# Substitutions in a minibinder against a DUF222 protein

The binder covers a surface of helices and loops where acidic side chains lie near an exposed tryptophan and leucine. This surface belongs to a DUF222 domain-containing protein from Mycobacteriaceae.

Target sequence: MGSGGVVDRQTVTAIFDALDAAADRLVGLDFDALTTPEWLVLLGRCEKVRRRLPVAEHQLINNLARQASAEELGGKLSHAIADWALTSRTEASRRSNAAADLGPRRALTGEPIAPVLAGPPPPNATARSAPSTSR

Starting three-helix binder: SLSRKRDRIFVRWVKNMRRKGYSKEEIEEILDQMEKHFKDIAASNPDLTEDQLERAEASIEAIRNSKKLLN

This is the structural model for those sequences.
């Protein structure tokens, strides 16, 4: 199979398995042995991870928006996102809108085109945080 | 009920996969991944609300019920 930039299922699975394993270990850490400068550096690293996760999420949501029927989703896209990610519908709509603005797009011919990078800057700082909807 | 709404969604999903030609074994593997997803998110995310946990449990139950269509 020609692989000119298309990632196969096995690679996708392996990358997410590694991410899951690392995230599980991260959740189990305590940071009491470190210093204030180290805490600040790690807080920044948390933000860097937070800012990169939406890149994958936007692609997934946009694929669903383009290709999944309401029947396959069990309803509208925002409800399906809320059900699968276990978020509120408001947050699911926010993520869907961010994906449409920031994620990869396709031309009418089906060719990929760059996201809206030449327009307004991505709202990555706000959209990348887990929404701070209080419970 | 929430459980019945979830049941209908996953039953439809199984029927759709059969219509597309997936084997029993392929469908079971996908359903296992879906069940694991909800179990893992419920276990790994300490800030889920009771409503979100209820929704995850309903989905797990519905996935388990839909597997019975494969027998």
């Amino acid at each position: 199979m020609g692989s000119g930039g298309v990632v196969d299922r096995q690679t996708v699975t392996a990358i997410f398995d590694a991410l899951d394993a690392a995230a599980d270990r991260l959740v189990g850490l305590d940071f009491d042995a470190l210093t204030t400068p180290e805490w600040l550096v790690l807080l920044g690293r948390c933000e860097k991870v937070r800012r990169r996760l939406p890149v994958a999420e936007h692609q997934l949501i946009n694929n669903l928006a383009r290709q999944a029927s309401a029947e396959e989703l069990g309803g509208k896209l925002s409800h399906a996102i809320a059900d699968w990610a276990l978020t509120s519908r408001t947050e699911a709509s926010r993520r869907s809108n961010a994906a449409a603005d920031l994620g990869p797009r396709r031309a009418l011919t089906g060719e990929p085109i760059a996201p809206v990078l030449a327009g307004p800057p991505p709202p990555n700082a706000t959209a990348r945080s887990a929404p701070s909807t209080s419970r | 009920s929430l459980s019945r709404k979830r049941d209908r969604i996953f039953v439809r999903w199984v029927k759709n996969m059969r219509r597309k030609g997936y084997s029993k074994e392929e469908i079971e593997e996908i359903l296992d991944q879906m069940e694991k997803h909800f179990k893992d998110i419920a276990a790994s995310n300490p800030d889920l609300t009771e409503d979100q946990l209820e929704r995850a449990e309903a989905s797990i139950e519905a996935i388990r019920n839909s597997k019975k269509l494969l027998n």

All structures and effects on binding here are computed, not measured, and reflect a prediction model's judgment of the interface. Each variant is built on and compared with the template, the best design so far. Residues belong to the binder unless marked as the target's.

## Arg12Glu, Arg55Pro

Q: Arg12 rests on target Glu71. Arg55 touches target Leu86 and hydrogen-bonds to the target backbone at Ala82 and Thr87. Does binding rise after these substitutions?

A: No, predicted binding falls, and no reliable pose emerges. Proline may distort helix 3, and glutamate may repel target Glu71.

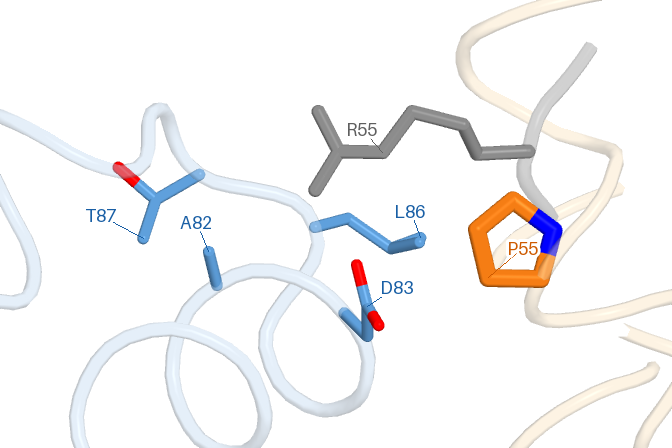
Arg55Pro, with the old side chain gray, the new one orange, and target Ala82, Asp83, Leu86 and Thr87 blue. Throughout, dashed lines are the polar contacts of just the one model drawn; the description keeps to bonds found in a majority of the models.

## Asn16Arg, Ile41Met

Q: Asn16 grazes target Glu72, and Ile41 lies against target Leu86. Does this variant show enhanced affinity?

A: No, predicted affinity is comparable. The pose shifts, and Met41 touches target Ala85 and Leu86. Arg16 gains a salt bridge to target Glu72 as Lys20 loses one, perhaps an even trade.

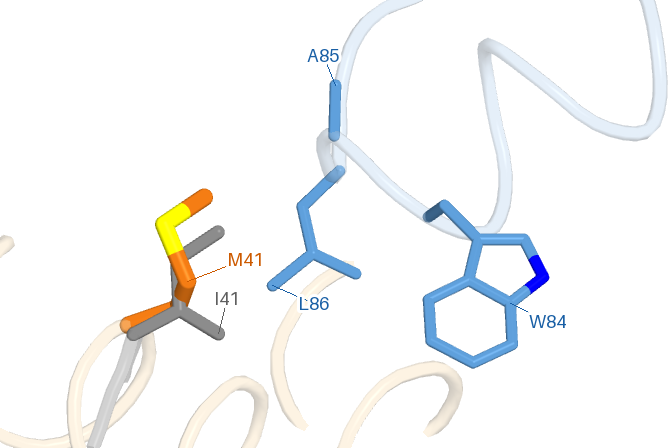
Ile41Met beside target Trp84, Ala85 and Leu86.

## Arg12Ala, Glu28Ile

Q: Arg12 contacts target Glu71, while Glu28 has no steady target partner. What would you expect from replacing both?

A: Expect roughly unchanged binding. Ala12 only brushes target Glu71, but a new hydrogen bond from Asn16 to target Glu72 may compensate.

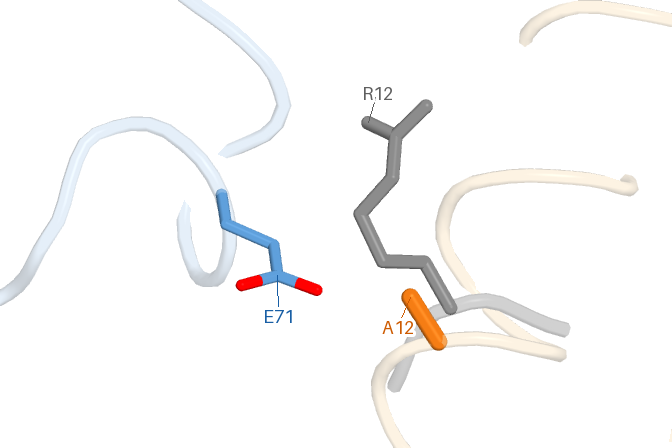
Arg12Ala beside target Glu71.

## Met34Asp, Phe38Leu, Ser44Thr, Arg55Leu

Q: Met34 and Phe38 meet target Trp84, and Phe38 and Arg55 meet target Leu86. Arg55 also bonds to the target backbone, while Ser44 lacks steady contact. Does binding rise?

A: No, it is predicted to fall, with no dependable pose. Placing a charge against tryptophan and removing arginine's hydrogen bonds are both plausible costs.

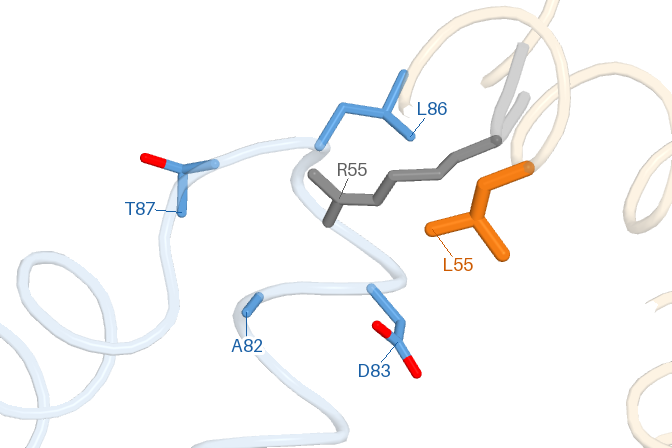
Arg55Leu beside target Ala82, Asp83, Leu86 and Thr87.

## Trp13Ile, Asn16Arg, Met34Ala, Ile41Met

Q: Trp13 presses on target Glu72 and bonds to its backbone, while Asn16 grazes it. Met34 touches target Trp84, and Ile41 target Leu86. Is affinity enhanced over the template?

A: Yes, predicted affinity is enhanced, and all four substitutions carry forward. Each new residue packs against the same partner, and Arg16 takes over Lys20's salt bridge to target Glu72. Since Asn16Arg with Ile41Met is neutral, shrinking residue 13, 34 or both probably contributes.

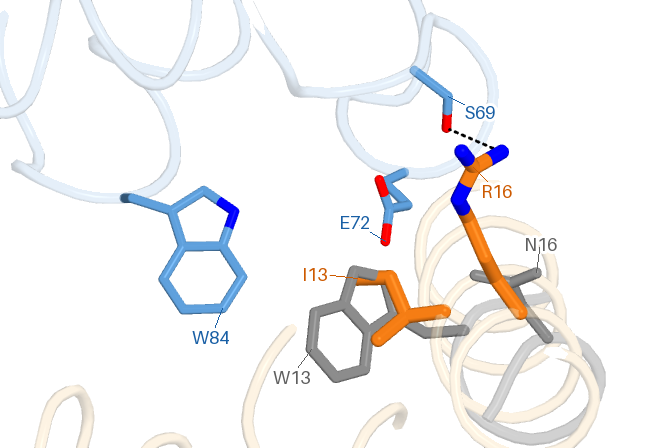
Asn16Arg and Trp13Ile with target Ser69, Glu72 and Trp84.

## Arg6Phe, Ile13Val, Leu48Glu, Arg55Glu

Q: Arg6 and Arg55 now both form salt bridges with target Asp83. Ile13 touches target Glu72, and loop residue Leu48 touches target Leu86. What would you expect?

A: Expect much weaker binding, with no reliable pose. Losing both bridges while adding negative charge near target Asp83 is a likely cause.

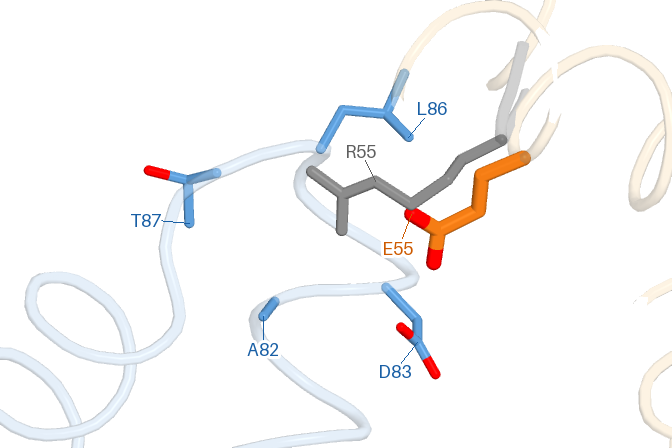
Arg55Glu beside target Ala82, Asp83, Leu86 and Thr87.

## Phe38Ile, Ala56Val

Q: Phe38 sits against target Trp84, and Ala56 against target Leu86. Does binding rise after these substitutions?

A: No, predicted binding falls sharply, and the binder cannot be placed with confidence. Beta-branched side chains may fit these helical sites poorly.

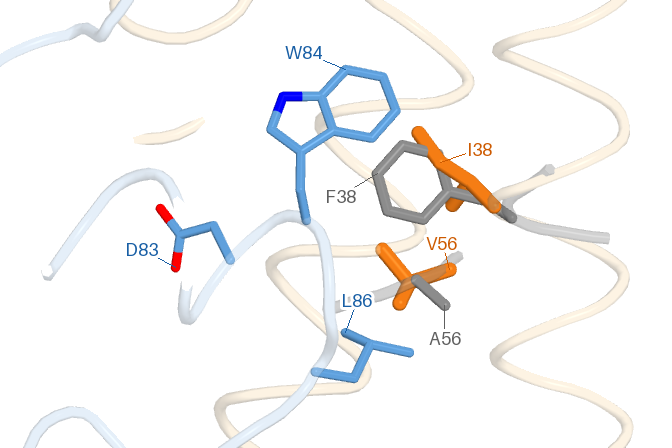
Phe38Ile and Ala56Val with target Asp83, Trp84 and Leu86.

## Gln33Asp

Q: Gln33, in helix 2, makes no lasting target contact. Does aspartate enhance affinity?

A: No, computed affinity is comparable, probably because Asp33 also stays out of the interface.

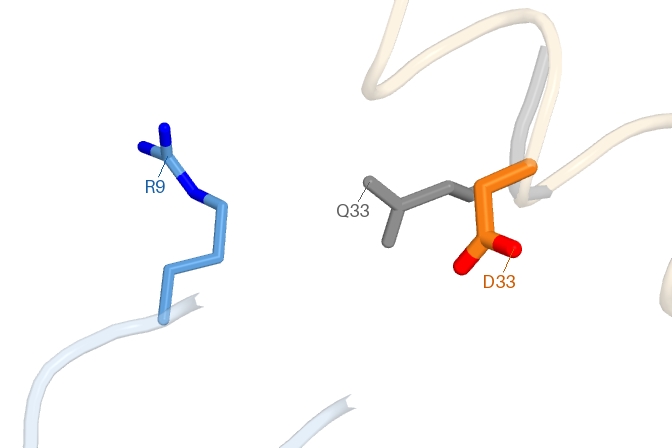
Gln33Asp with target Arg9.

## Gln52Glu

Q: Gln52, in helix 3, lies against target Leu86 and hydrogen-bonds to its backbone. What would you expect from glutamate?

A: Expect weaker binding. Glu52 hardly reaches target Leu86, and Ile13 leaves target Glu72, although Lys20 regains its bridge and Arg55 its packing. A charged side chain that cannot donate a hydrogen bond probably suits this spot poorly.

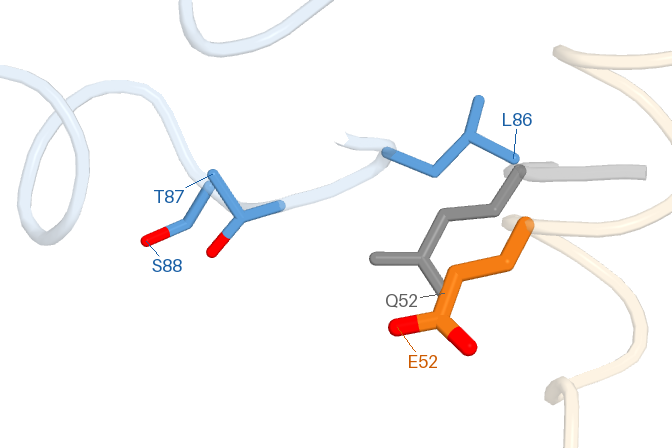
Gln52Glu beside target Leu86, Thr87 and Ser88.

## Arg19His, Ala34Leu

Q: Arg19 has no steady target partner, while Ala34 touches target Trp84. Does binding rise in this variant?

A: No, modelled binding falls. His19 stays out of contact and Leu34 still meets target Trp84, but Ile13 loses target Glu72. The bulkier leucine may wedge helix 1 away.

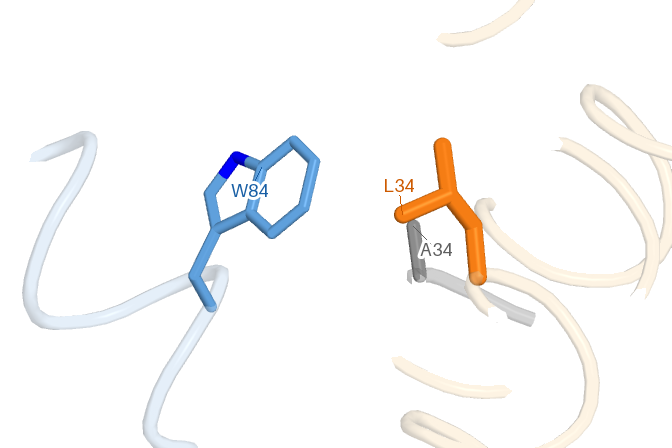
Ala34Leu beside target Trp84.

## Arg12Ala

Q: Arg12, in helix 1, rests on target Glu71. Does alanine enhance affinity over the present template?

A: Yes, predicted affinity is greatly enhanced, and this variant becomes the template. Ala12 nestles against target Glu71 and Glu72, and Arg16 gains a hydrogen bond to the backbone of target Gln67. A shorter side chain may let the helix settle closer. The same substitution is neutral alongside Glu28Ile in the starting design, so its benefit seems to depend on context.

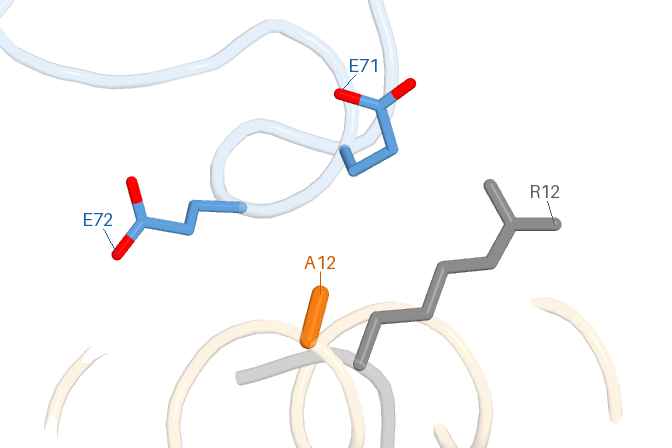
Arg12Ala beside target Glu71 and Glu72.

## Arg16Lys, Gln52Met

Q: Arg16 pairs with target Glu72 and bonds to the target backbone at Gln67, as Gln52 does at target Leu86. What would you expect?

A: Expect roughly unchanged binding. Lys16 keeps arginine's contacts. Met52 packs against target Leu86 and Thr87, and Arg55 regains its bonds to the target backbone, which may offset glutamine's lost hydrogen bond.

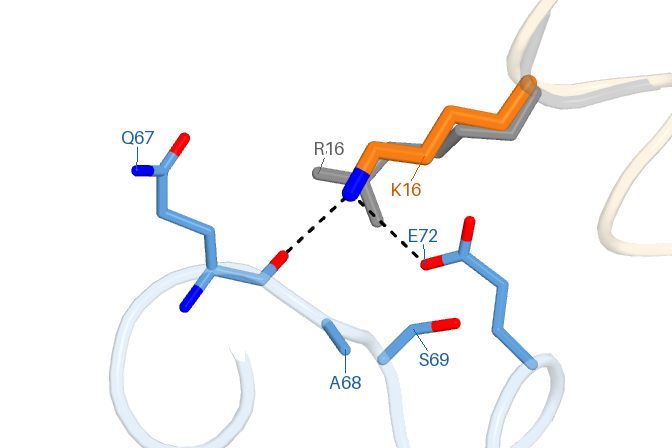
Arg16Lys beside target Gln67, Ala68, Ser69 and Glu72.

## Lys5His, Ile9Val

Q: In helix 1, Lys5 sits near the likewise positive target Arg89, and Ile9 contacts target Leu73 and Gly74. Does binding rise after these substitutions?

A: Yes, predicted binding rises, and both join the template. His5 touches target Gly74 and bonds to its backbone, while Val9 skims target residues 71 to 74. The new bond and reduced repulsion may help, though neither substitution is tested alone.

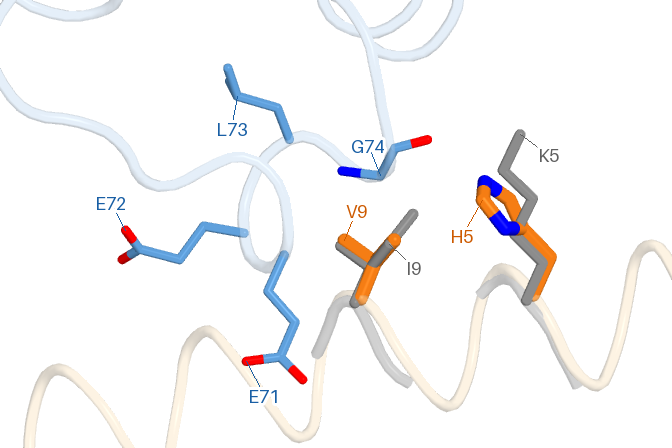
Ile9Val and Lys5His with target Glu71, Glu72, Leu73 and Gly74.

## Glu26Asn, Leu48Gln

Q: Glu26 lacks steady target contact, while Leu48 leans on target Leu86. Does this variant show enhanced affinity?

A: No, predicted affinity is diminished. Asn26 remains out of contact and Gln48 only grazes target Leu86, so lost hydrophobic packing is the likelier cause.

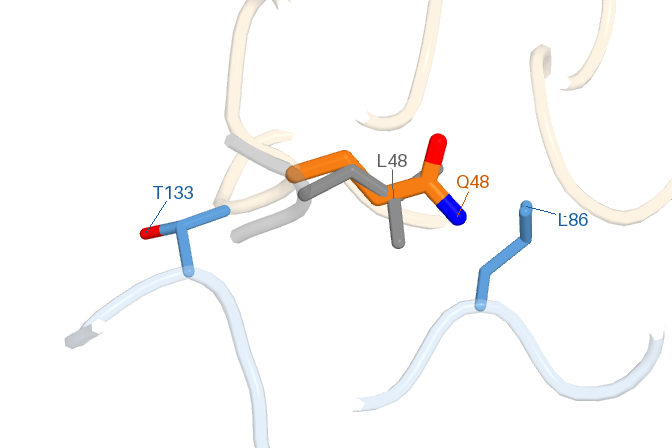
Leu48Gln with target Leu86 and Thr133.

## Val9Leu, Phe10Ile, Ala12Lys, Ala56Leu

Q: Val9 skims target residues 71 to 74, and Ala12 meets target Glu71 and Glu72. Phe10 touches target Trp84, and Ala56 target Leu86. What would you expect?

A: Expect far weaker binding, with no trustworthy pose. Enlarging three small residues may crowd the interface, and losing the aromatic ring may add to the cost.

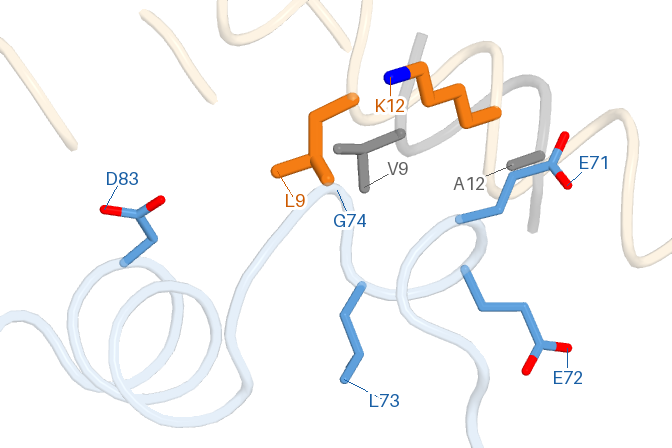
Val9Leu and Ala12Lys with target Glu71 through Gly74 and Asp83.

## Phe10Trp, Ala56Val

Q: Phe10 lies against target Trp84, and Ala56 against target Leu86. Does binding rise when both grow?

A: No, computed binding falls steeply. Both keep their partners, but Arg6, Ala34 and Gln52 lose their packing against target Asp83, Trp84 and Leu86, respectively. The added bulk may prop the surfaces apart.

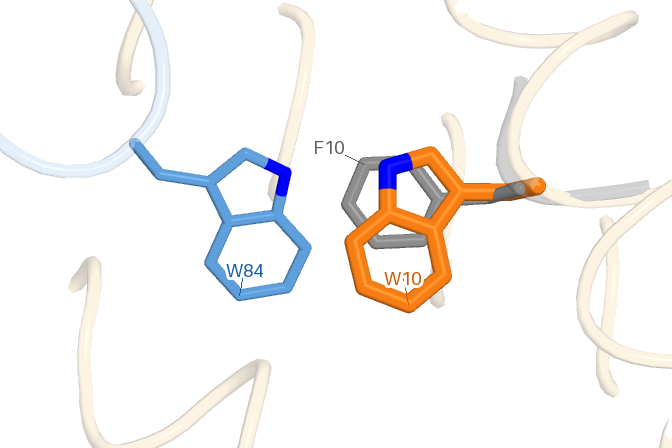
Phe10Trp beside target Trp84.

## Ile13Thr, Phe38Trp, Leu48Ile, Arg55Gln

Q: Ile13, Phe38 and Leu48 touch target Glu72, Trp84 and Leu86, respectively. Arg55 pairs with target Asp83, close to target Arg89. Is affinity enhanced?

A: No, predicted affinity is greatly diminished. Trp38 and His37 pack against target Trp84, but Thr13, Ile48 and Gln55 scarcely reach their partners, and Arg6, Gln52 and Ala56 lose contacts. The missing salt bridge and altered packing probably share the blame.

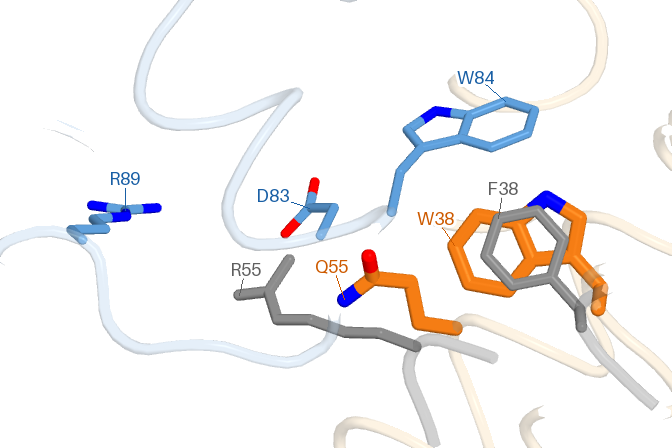
Phe38Trp and Arg55Gln with target Asp83, Trp84 and Arg89.

## The resulting design

The best design carries Lys5His, Ile9Val, Arg12Ala, Trp13Ile, Asn16Arg, Met34Ala and Ile41Met. It has a confidently modelled interface and is predicted to bind far better than the starting binder.

Final sequence: SLSRHRDRVFVAIVKRMRRKGYSKEEIEEILDQAEKHFKDMAASNPDLTEDQLERAEASIEAIRNSKKLLN

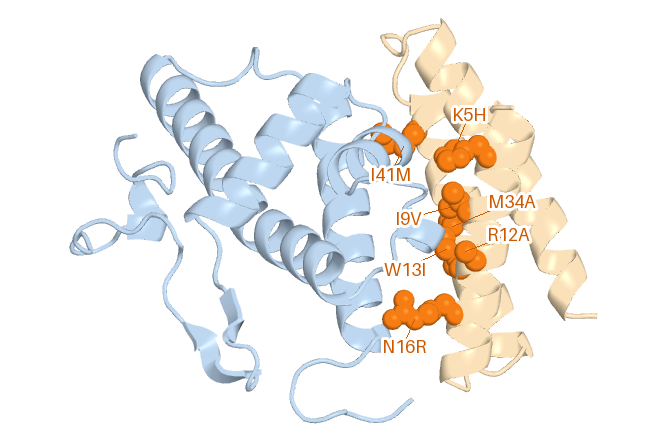
The final complex, with the target pale blue, the binder pale orange and the changed side chains as orange spheres.

## What this target wants

The predictions favor a close hydrophobic fit around two target residues. Phe10, Ala34 and Phe38 meet target Trp84, while Met41, Leu48 and Ala56 meet target Leu86. His37 and Gln52 add hydrogen bonds to the target backbone there, though methionine appears tolerable at 52.

They also favor positive side chains opposite two acids: Arg6 and Arg55 for target Asp83, and arginine or lysine at 16 for target Glu72. Along helix 1, the preferred combination is a small Ala12 with Val9 and Ile13, plus His5 bonding to target Gly74.

The predictions argue against glutamate at 52. Variants that enlarge Ala34 or Ala56, make residue 48 polar, or replace Phe10, Phe38 or Arg55 also fare worse, although each of these changes comes with others, so its individual cost is uncertain.